Interviewer: The target is the beta-lactamase-inhibitor-like PepSY-like domain-containing protein of Sutterella megalosphaeroides: MADAVPEVVRAYVQTTFGDIPRIEWDFDEDTNTFEADFELAGDREVELRIRPDGTLFSAKEDVPASEIPEYVKAAALKEIPGARILGANKLTDRTGTVLWDVGLRATNNGRFYRNVRIPEQQLKR

The starting antibody Fv, numbered sequentially along each chain, is: VH: EVQLVESGGGLMRPGGSLKLSCAASGFKIDKYAMSWVRQTPEKRLEWVAYISHKGDWKYYADTEKGRFTISRDNAKNTLYLQLSSLKIEDTAMYYCVREGSDYYPFDYWGQGTSVTVSS VL: DIKMTQSPSSMYASLGERVTFTCKASQDISNFLSWFQQRPGKSPKTLIYRASNLFDGVPSRFSGSGSGQDYSLTISSLEYEDMGVYFCLQNYATPFTFGGGTKLELK

Folding the sequences together gives this model.
Amino acid sequence: MADAVPEVVRAYVQTTFGDIPRIEWDFDEDTNTFEADFELAGDREVELRIRPDGTLFSAKEDVPASEIPEYVKAAALKEIPGARILGANKLTDRTGTVLWDVGLRATNNGRFYRNVRIPEQQLKR
Amino acid sequence: EVQLVESGGGLMRPGGSLKLSCAASGFKIDKYAMSWVRQTPEKRLEWVAYISHKGDWKYYADTEKGRFTISRDNAKNTLYLQLSSLKIEDTAMYYCVREGSDYYPFDYWGQGTSVTVSS
Amino acid sequence: DIKMTQSPSSMYASLGERVTFTCKASQDISNFLSWFQQRPGKSPKTLIYRASNLFDGVPSRFSGSGSGQDYSLTISSLEYEDMGVYFCLQNYATPFTFGGGTKLELK
């Protein structure tokens, strides 16, 4: 299966992330993209969708709470004060635009989980 | 062609339970977040619940107060909503909806399944 | 919770008219605003996402605009099939919330 992945697609991963020892490859007929799933140091899971010509369609990185930038946490807590941050997904679209989807536990009676979608462009440190 | 077909609705008494299903075709649900949205008899739309594509994140509207459970079976390409402790105000048409790529909500809607709660 | 206020609640308009609906959020929602159309007897259909992007297959007479708290949907030249109820939705933060709808009736 890995040999069926175009060389330019595999090169994107190597150029962007370096040598990754184990990559799960798949193909998504809906978006006509190769999917790469792998893990970085610090429990950061990455899902890439790369077009056959080697250009990025999207990237999604699971980011544990300890690794979320402080300015992102502050923006999320401004929206839901007193909540506990559980983690985030860092999303990069085909234009390079970054979005943080922050997961929180809102502790109104301890029952409710929330998310807040924070565009990185609006945060700027 | 993307299709979402809901089933499992019906007439219930207060306090009852019901499990709604949504059969997806034309795409793999394991690639998408999914939600349930309901429409009241007054025609108001209310988001009910959300589940991430891996199922590791679930979010619920406050009005359900812990009575509903969203789940997915990606191998069967099916989304579920367990309704428990039903109230009269849960009467609605229940829609299965897909969240699109890049968090575009509700790009495809099912045709709905009707839940009526009355004494 | 983020409250979405749509206005007007209903309107009458003639074929060929330019029609604009508004949707106001109780806070800045960073363009995480969608518009849906519900024709009589049908389930809702997506028209606009991310405030201004036309969903695939939606006629070009529909357009969305706005930012921050204030958003609009415009139909440039009203057609008979545009009759129905129009809803906005914020998906900036859960709980996701809809506006109360604007009913469009043709005269």

Designer: Nothing here has been made or measured; structures and outcomes alike are predictions.

Interviewer: Evaluate heavy-chain Tyr103→His + light-chain Thr94→Lys. The tyrosine rests on target Leu91, and the threonine makes several hydrogen bonds with target Asn115.

Designer: Predicted affinity falls sharply. The complex no longer settles into a reliable arrangement, so its contacts cannot explain why.

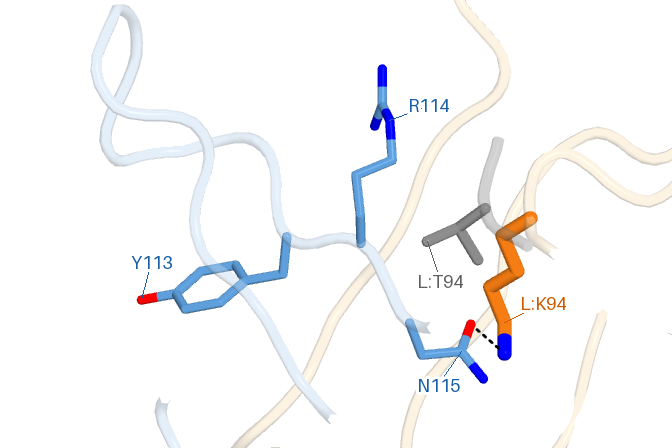
Light-chain Thr94→Lys near target Tyr113, Arg114 and Asn115, with the old side chain gray, the new one orange and target residues blue. These views use one predicted model apiece and draw its polar contacts as dashes; the text counts only contacts that most of the models share.

Interviewer: Consider light-chain Thr94→Arg + Phe96→Arg, where the phenylalanine lies against target Arg117. Does it raise, lower or preserve binding?

Designer: It greatly lowers predicted binding, again leaving the arrangement uncertain. Two added positive charges near target Arg114 and Arg117 may be repelled.

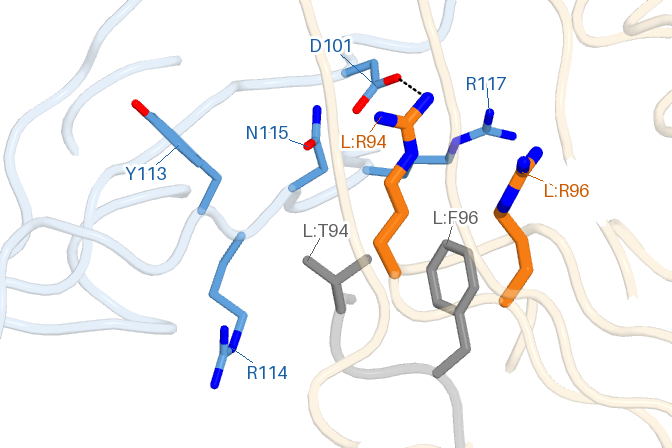
Light-chain Thr94→Arg + Phe96→Arg near target Arg114, Asn115 and Arg117.

Interviewer: True or false: heavy-chain Tyr32→Asn + light-chain Thr94→Gln changes binding very little. These residues hydrogen-bond to target Asp30 and Asn115, respectively.

Designer: False; modelled binding deteriorates. Asn32 finds no lasting partner, and Gln94 keeps only some of the bonds to Asn115. Threonine's short, hydroxyl-bearing side chain may fit better, though either change could be responsible.

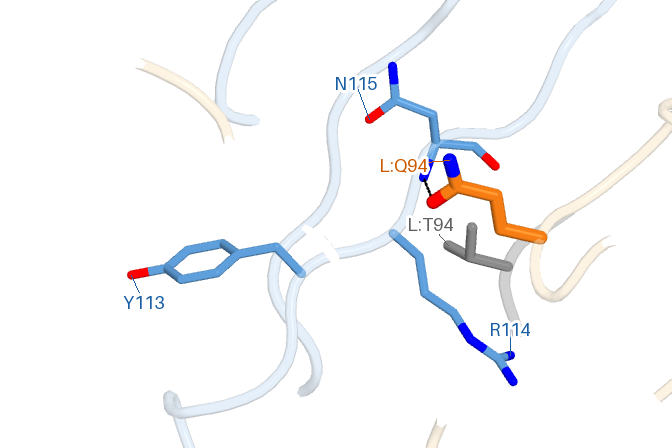
Light-chain Thr94→Gln beside target Tyr113, Arg114 and Asn115.

Interviewer: Heavy-chain Asp56 has no stable contact with the target. Is Asp56→Lys a weaker or stronger partner?

Designer: Stronger, the prediction says, and it becomes the parent. Lys56 forms a salt bridge with target Asp62, although heavy-chain Lys54 loses its bridges to target Glu45 and Glu47. A positive charge probably suits this acidic patch better than a negative one.

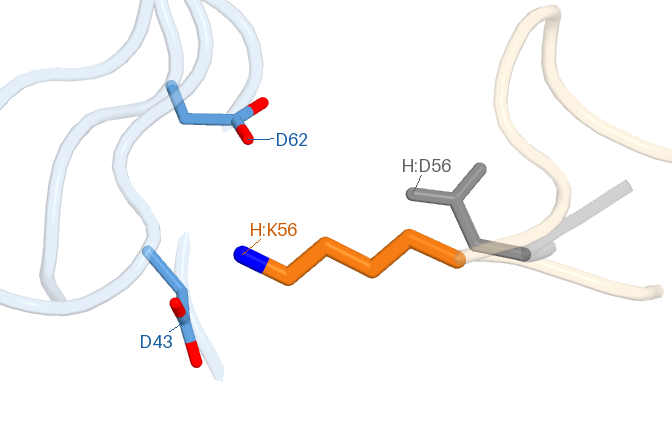
Heavy-chain Asp56→Lys near target Asp43 and Asp62.

Interviewer: Evaluate heavy-chain Lys31→Tyr + Tyr59→Gln. The lysine pairs with target Asp37, and the tyrosine lies across target Tyr113, Arg114 and Asn115.

Designer: Computed affinity decreases, and the binder shifts. Tyr31 touches target Asp26 and Glu35, while Gln59 hydrogen-bonds to Asn115. These contacts apparently do not repay the loss of a salt bridge and a broad ring.

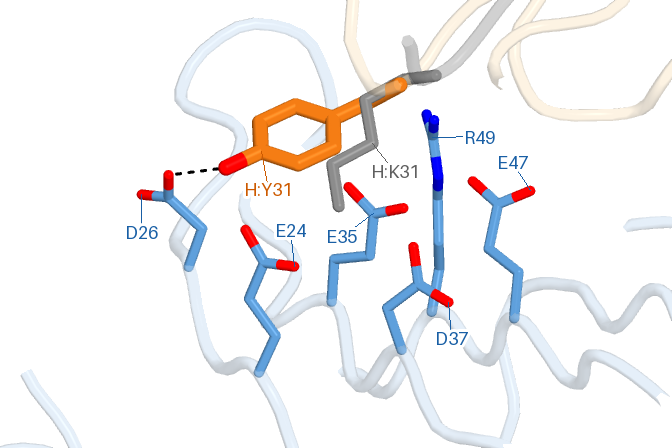
Heavy-chain Lys31→Tyr near target Asp26, Glu35, Asp37 and Arg49.

Interviewer: Consider light-chain Asn91→Ala, at a residue whose backbone hydrogen-bonds to target Arg117. What happens to binding?

Designer: It is predicted to stay about the same, so the parent stands. Ala91 only grazes Arg117, suggesting that the asparagine contributes little.

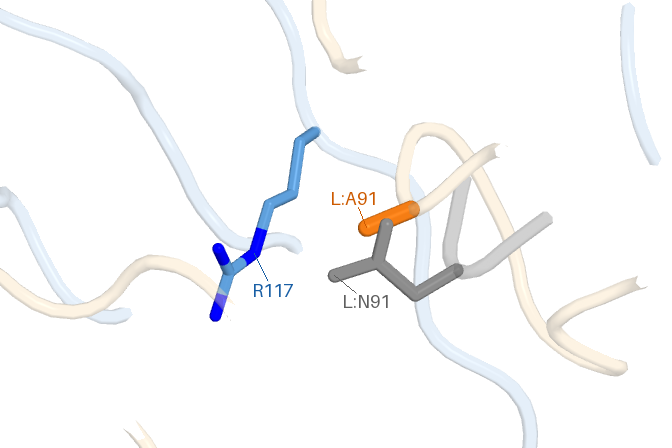
Light-chain Asn91→Ala beside target Arg117.

Interviewer: Heavy-chain Glu99 forms a salt bridge with target Arg117. True or false: Glu99→Phe changes binding very little.

Designer: False; predicted binding deteriorates severely. Phe99 makes no lasting contact, and neighboring loop contacts rearrange. With only one residue changed, this is good evidence that Arg117 favors an acidic partner here.

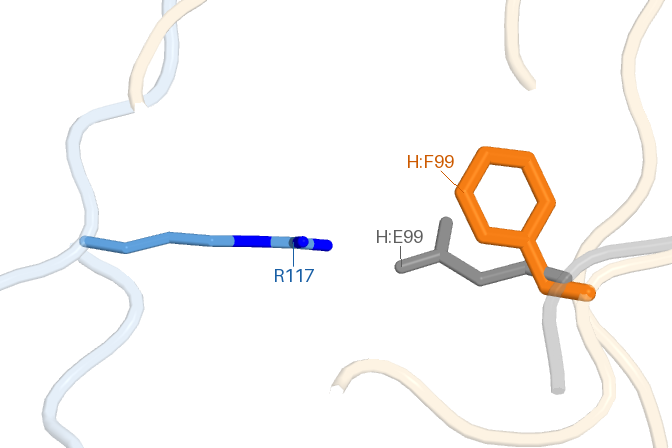
Heavy-chain Glu99→Phe near target Arg117.

Interviewer: Is heavy-chain Trp57→Arg + light-chain Ser30→Tyr weaker or stronger? The tryptophan covers target Leu86 and Gly103; the serine touches target Pro119 and hydrogen-bonds to Gln122.

Designer: Weaker, in the model. Arg57 merely brushes the surface, and Tyr30 leans on Pro119 and Gln122 without the hydrogen bond. A flat ring probably covers the leucine and glycine better than a flexible, charged chain, though the serine's loss may also matter.

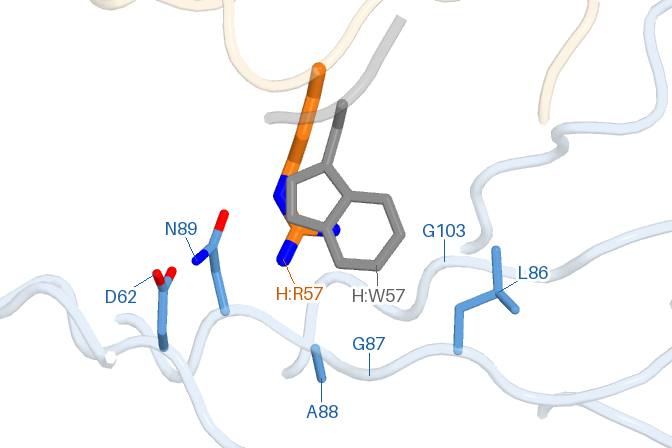
Heavy-chain Trp57→Arg near target Leu86, Asn89 and Gly103.

Interviewer: Evaluate light-chain Asn91→Asp + Ala93→Arg. The asparagine's backbone bonds to target Arg117, and the alanine touches target Val116.

Designer: Predicted affinity increases, and this becomes the parent. Asp91 forms a salt bridge with Arg117, while Arg93 forms one with target Glu79 and still touches Val116. Since alanine at 91 made little difference, any gain there probably comes from charge, but neither change can be credited alone.

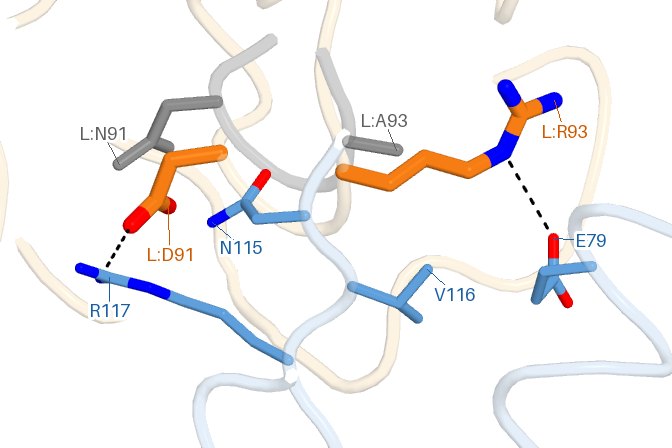
Light-chain Asn91→Asp + Ala93→Arg beside target Glu79, Val116 and Arg117.

Interviewer: Consider heavy-chain Tyr103→Arg + light-chain Arg50→Lys. The tyrosine now lies against target Ser58, Ala59, Lys60 and Leu91; the arginine skims target Asp93, Thr97 and Leu99. Is binding raised, lowered or preserved?

Designer: Lowered, by prediction. Arg103 pairs with target Glu47 and Lys50 with Asp93, yet position 103 keeps only Leu91 of its former neighbors. Two new salt bridges seem not to replace the ring's close fit.

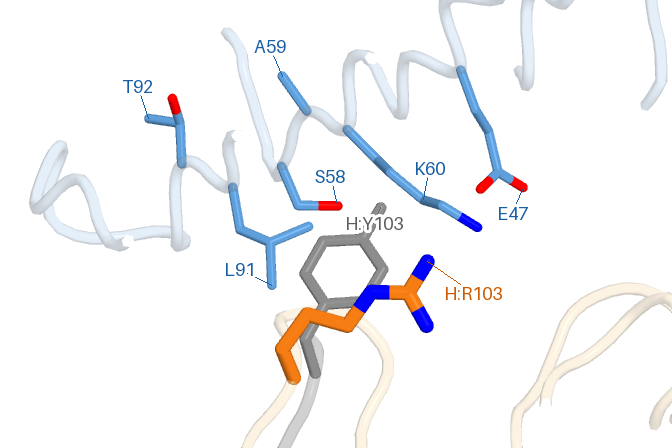
Heavy-chain Tyr103→Arg near target Glu47, Ser58, Lys60 and Leu91.

Interviewer: True or false: heavy-chain Tyr104→Met + light-chain Tyr92→Trp changes binding very little. Tyr104 hydrogen-bonds to target Asp93 and touches Leu99. Tyr92 hydrogen-bonds to target Glu79 and lies along Val116 and Arg117.

Designer: False; computed binding worsens. Met104 has no steady partner. Trp92 keeps its neighbors and the backbone pairing with Arg117, but loses the bond to Glu79. Either missing hydroxyl could contribute.

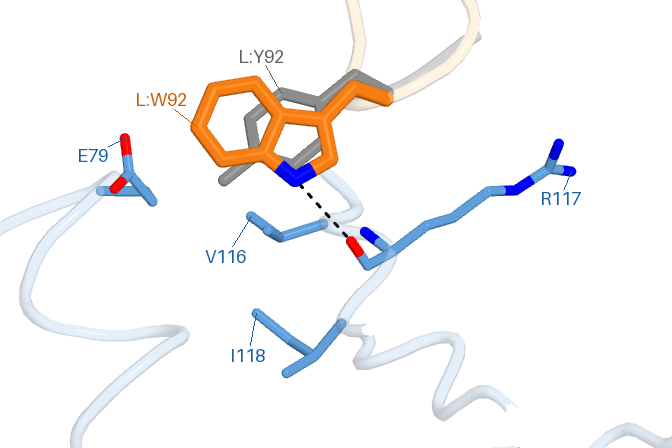
Light-chain Tyr92→Trp beside target Glu79, Val116 and Arg117.

Interviewer: Is heavy-chain Tyr59→Ile + light-chain Tyr92→Trp weaker or stronger? Tyr59 spans target Tyr113 through Asn115, and Tyr92 contacts target Glu79, Val116 and Arg117.

Designer: It is predicted to be weaker. Ile59 reaches only Asn115, and Trp92 touches Arg117 and Pro119 without the backbone pairing. Heavy-chain Glu99 also loses its bridge to Arg117, so the cost may spread beyond the changed residues.

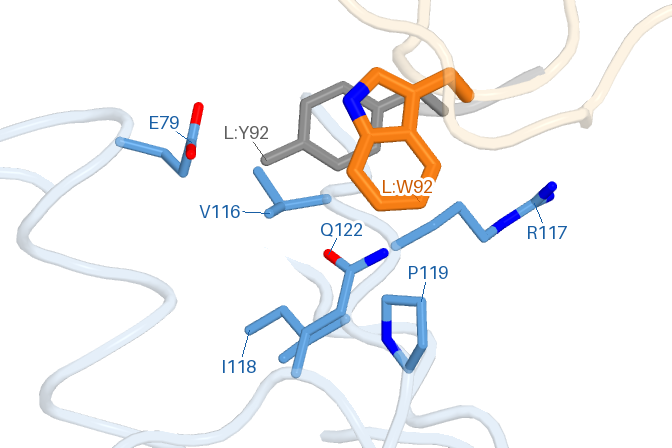
Light-chain Tyr92→Trp near target Glu79, Arg117 and Pro119.

Interviewer: Evaluate heavy-chain Tyr59→Phe + light-chain Thr94→Ile. Both original residues contact target Asn115, and the tyrosine also covers Tyr113 and Arg114.

Designer: Modelled affinity drops steeply. Phe59 touches only Tyr113, and Ile94 keeps just one hydrogen bond to Asn115. Both changes remove a hydroxyl, which suggests this stretch needs polar groups as well as a matching shape.

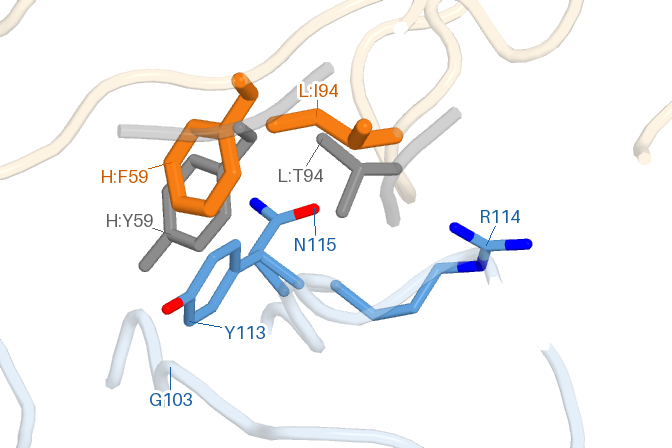
Heavy-chain Tyr59→Phe + light-chain Thr94→Ile beside target Tyr113, Arg114 and Asn115.

Interviewer: Consider heavy-chain His53→Ala + Asp102→Gln. The histidine now only grazes target Glu47 and Lys60; the aspartate touches target Asp93 and forms a salt bridge with Arg94. Is binding raised, lowered or preserved?

Designer: Raised, according to the prediction, making this the parent. Ala53 hardly meets Lys60. Gln102 gives up the salt bridge but hydrogen-bonds to the backbones of target Phe57 and Arg94. A longer, neutral amide may reach these groups while avoiding repulsion from Asp93, though the alanine's share is unknown.

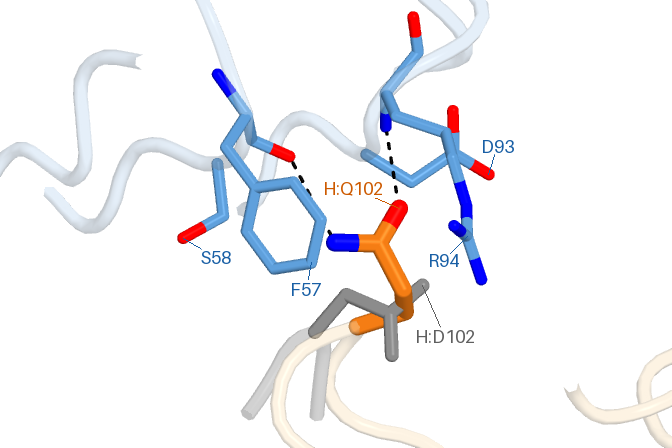
Heavy-chain Asp102→Gln among target Phe57, Ser58, Asp93 and Arg94.

Interviewer: True or false: heavy-chain Tyr103→Met + light-chain Tyr92→Val changes binding very little. Tyr103 now adds a hydrogen bond to target Ser58, and Tyr92 retains its bond to target Glu79.

Designer: False; expected binding declines. Met103 touches only target Leu91, and Val92 keeps only its backbone pairing with target Arg117. Hydrophobic character alone seems unable to replace tyrosine's breadth and hydroxyl.

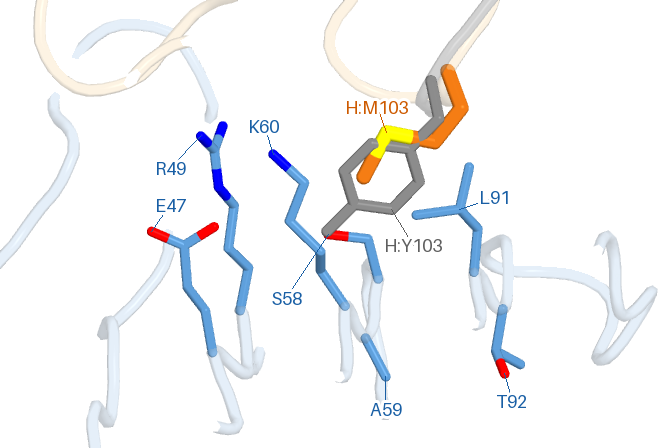
Heavy-chain Tyr103→Met near target Ser58, Ala59, Lys60 and Leu91.

Interviewer: Is heavy-chain Tyr103→Arg alone weaker or stronger? The tyrosine contacts target Ser58 through Lys60, Leu91 and Arg117.

Designer: Far weaker, in the model. Arg103 rests on target Leu91 and Leu99 but loses the other contacts. This isolates position 103 and suggests that its replacement also contributed to the earlier losses.

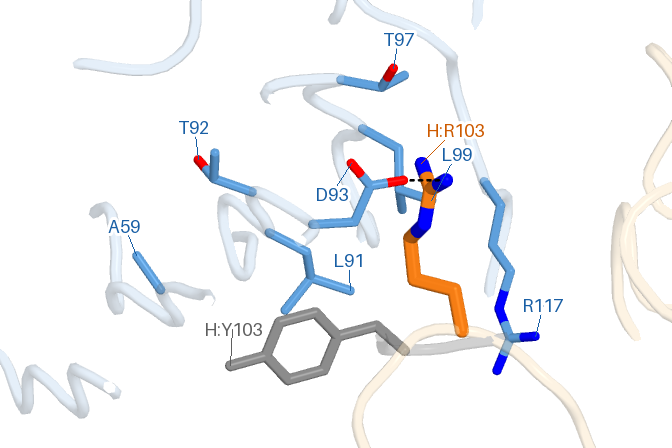
Heavy-chain Tyr103→Arg near target Ala59, Leu91, Leu99 and Arg117.

Interviewer: Which design is best overall?

Designer: The one carrying heavy-chain His53→Ala + Asp56→Lys + Asp102→Gln and light-chain Asn91→Asp + Ala93→Arg. It is predicted to bind far better than the start, with a confidently modelled interface.

Its sequence is: VH: EVQLVESGGGLMRPGGSLKLSCAASGFKIDKYAMSWVRQTPEKRLEWVAYISAKGKWKYYADTEKGRFTISRDNAKNTLYLQLSSLKIEDTAMYYCVREGSQYYPFDYWGQGTSVTVSS VL: DIKMTQSPSSMYASLGERVTFTCKASQDISNFLSWFQQRPGKSPKTLIYRASNLFDGVPSRFSGSGSGQDYSLTISSLEYEDMGVYFCLQDYRTPFTFGGGTKLELK

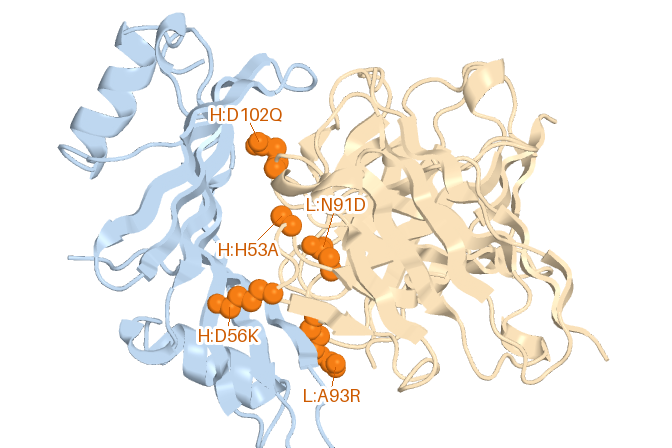
The whole final complex, with the target pale blue, the binder pale orange and side chains that differ from the start as orange spheres.

Interviewer: What does this target want from a binder?

Designer: The predictions favor a close match to the target strand from Tyr113 to Arg117. That means acids facing Arg117 at heavy-chain 99 and light-chain 91, and a small, polar threonine at light-chain 94 for Asn115. Tyrosines suit heavy-chain 59 and light-chain 92, with arginine at light-chain 93 reaching target Glu79.

Elsewhere, they favor tyrosine at heavy-chain 103 against target Ser58 through Lys60 and Leu91, glutamine at heavy-chain 102, and tryptophan at heavy-chain 57 over target Leu86. Lysines at heavy-chain 31 and 56 suit the target's acidic patches, although the Lys56 salt bridge does not persist in the final model.

The firmest evidence, from single changes, supports heavy-chain Lys56, Glu99 and Tyr103; the other preferences rest on paired changes. The predictions argue against enlarging light-chain Thr94, crowding target Arg114 and Arg117 with positive charge, or trading a well-seated aromatic ring for a salt bridge.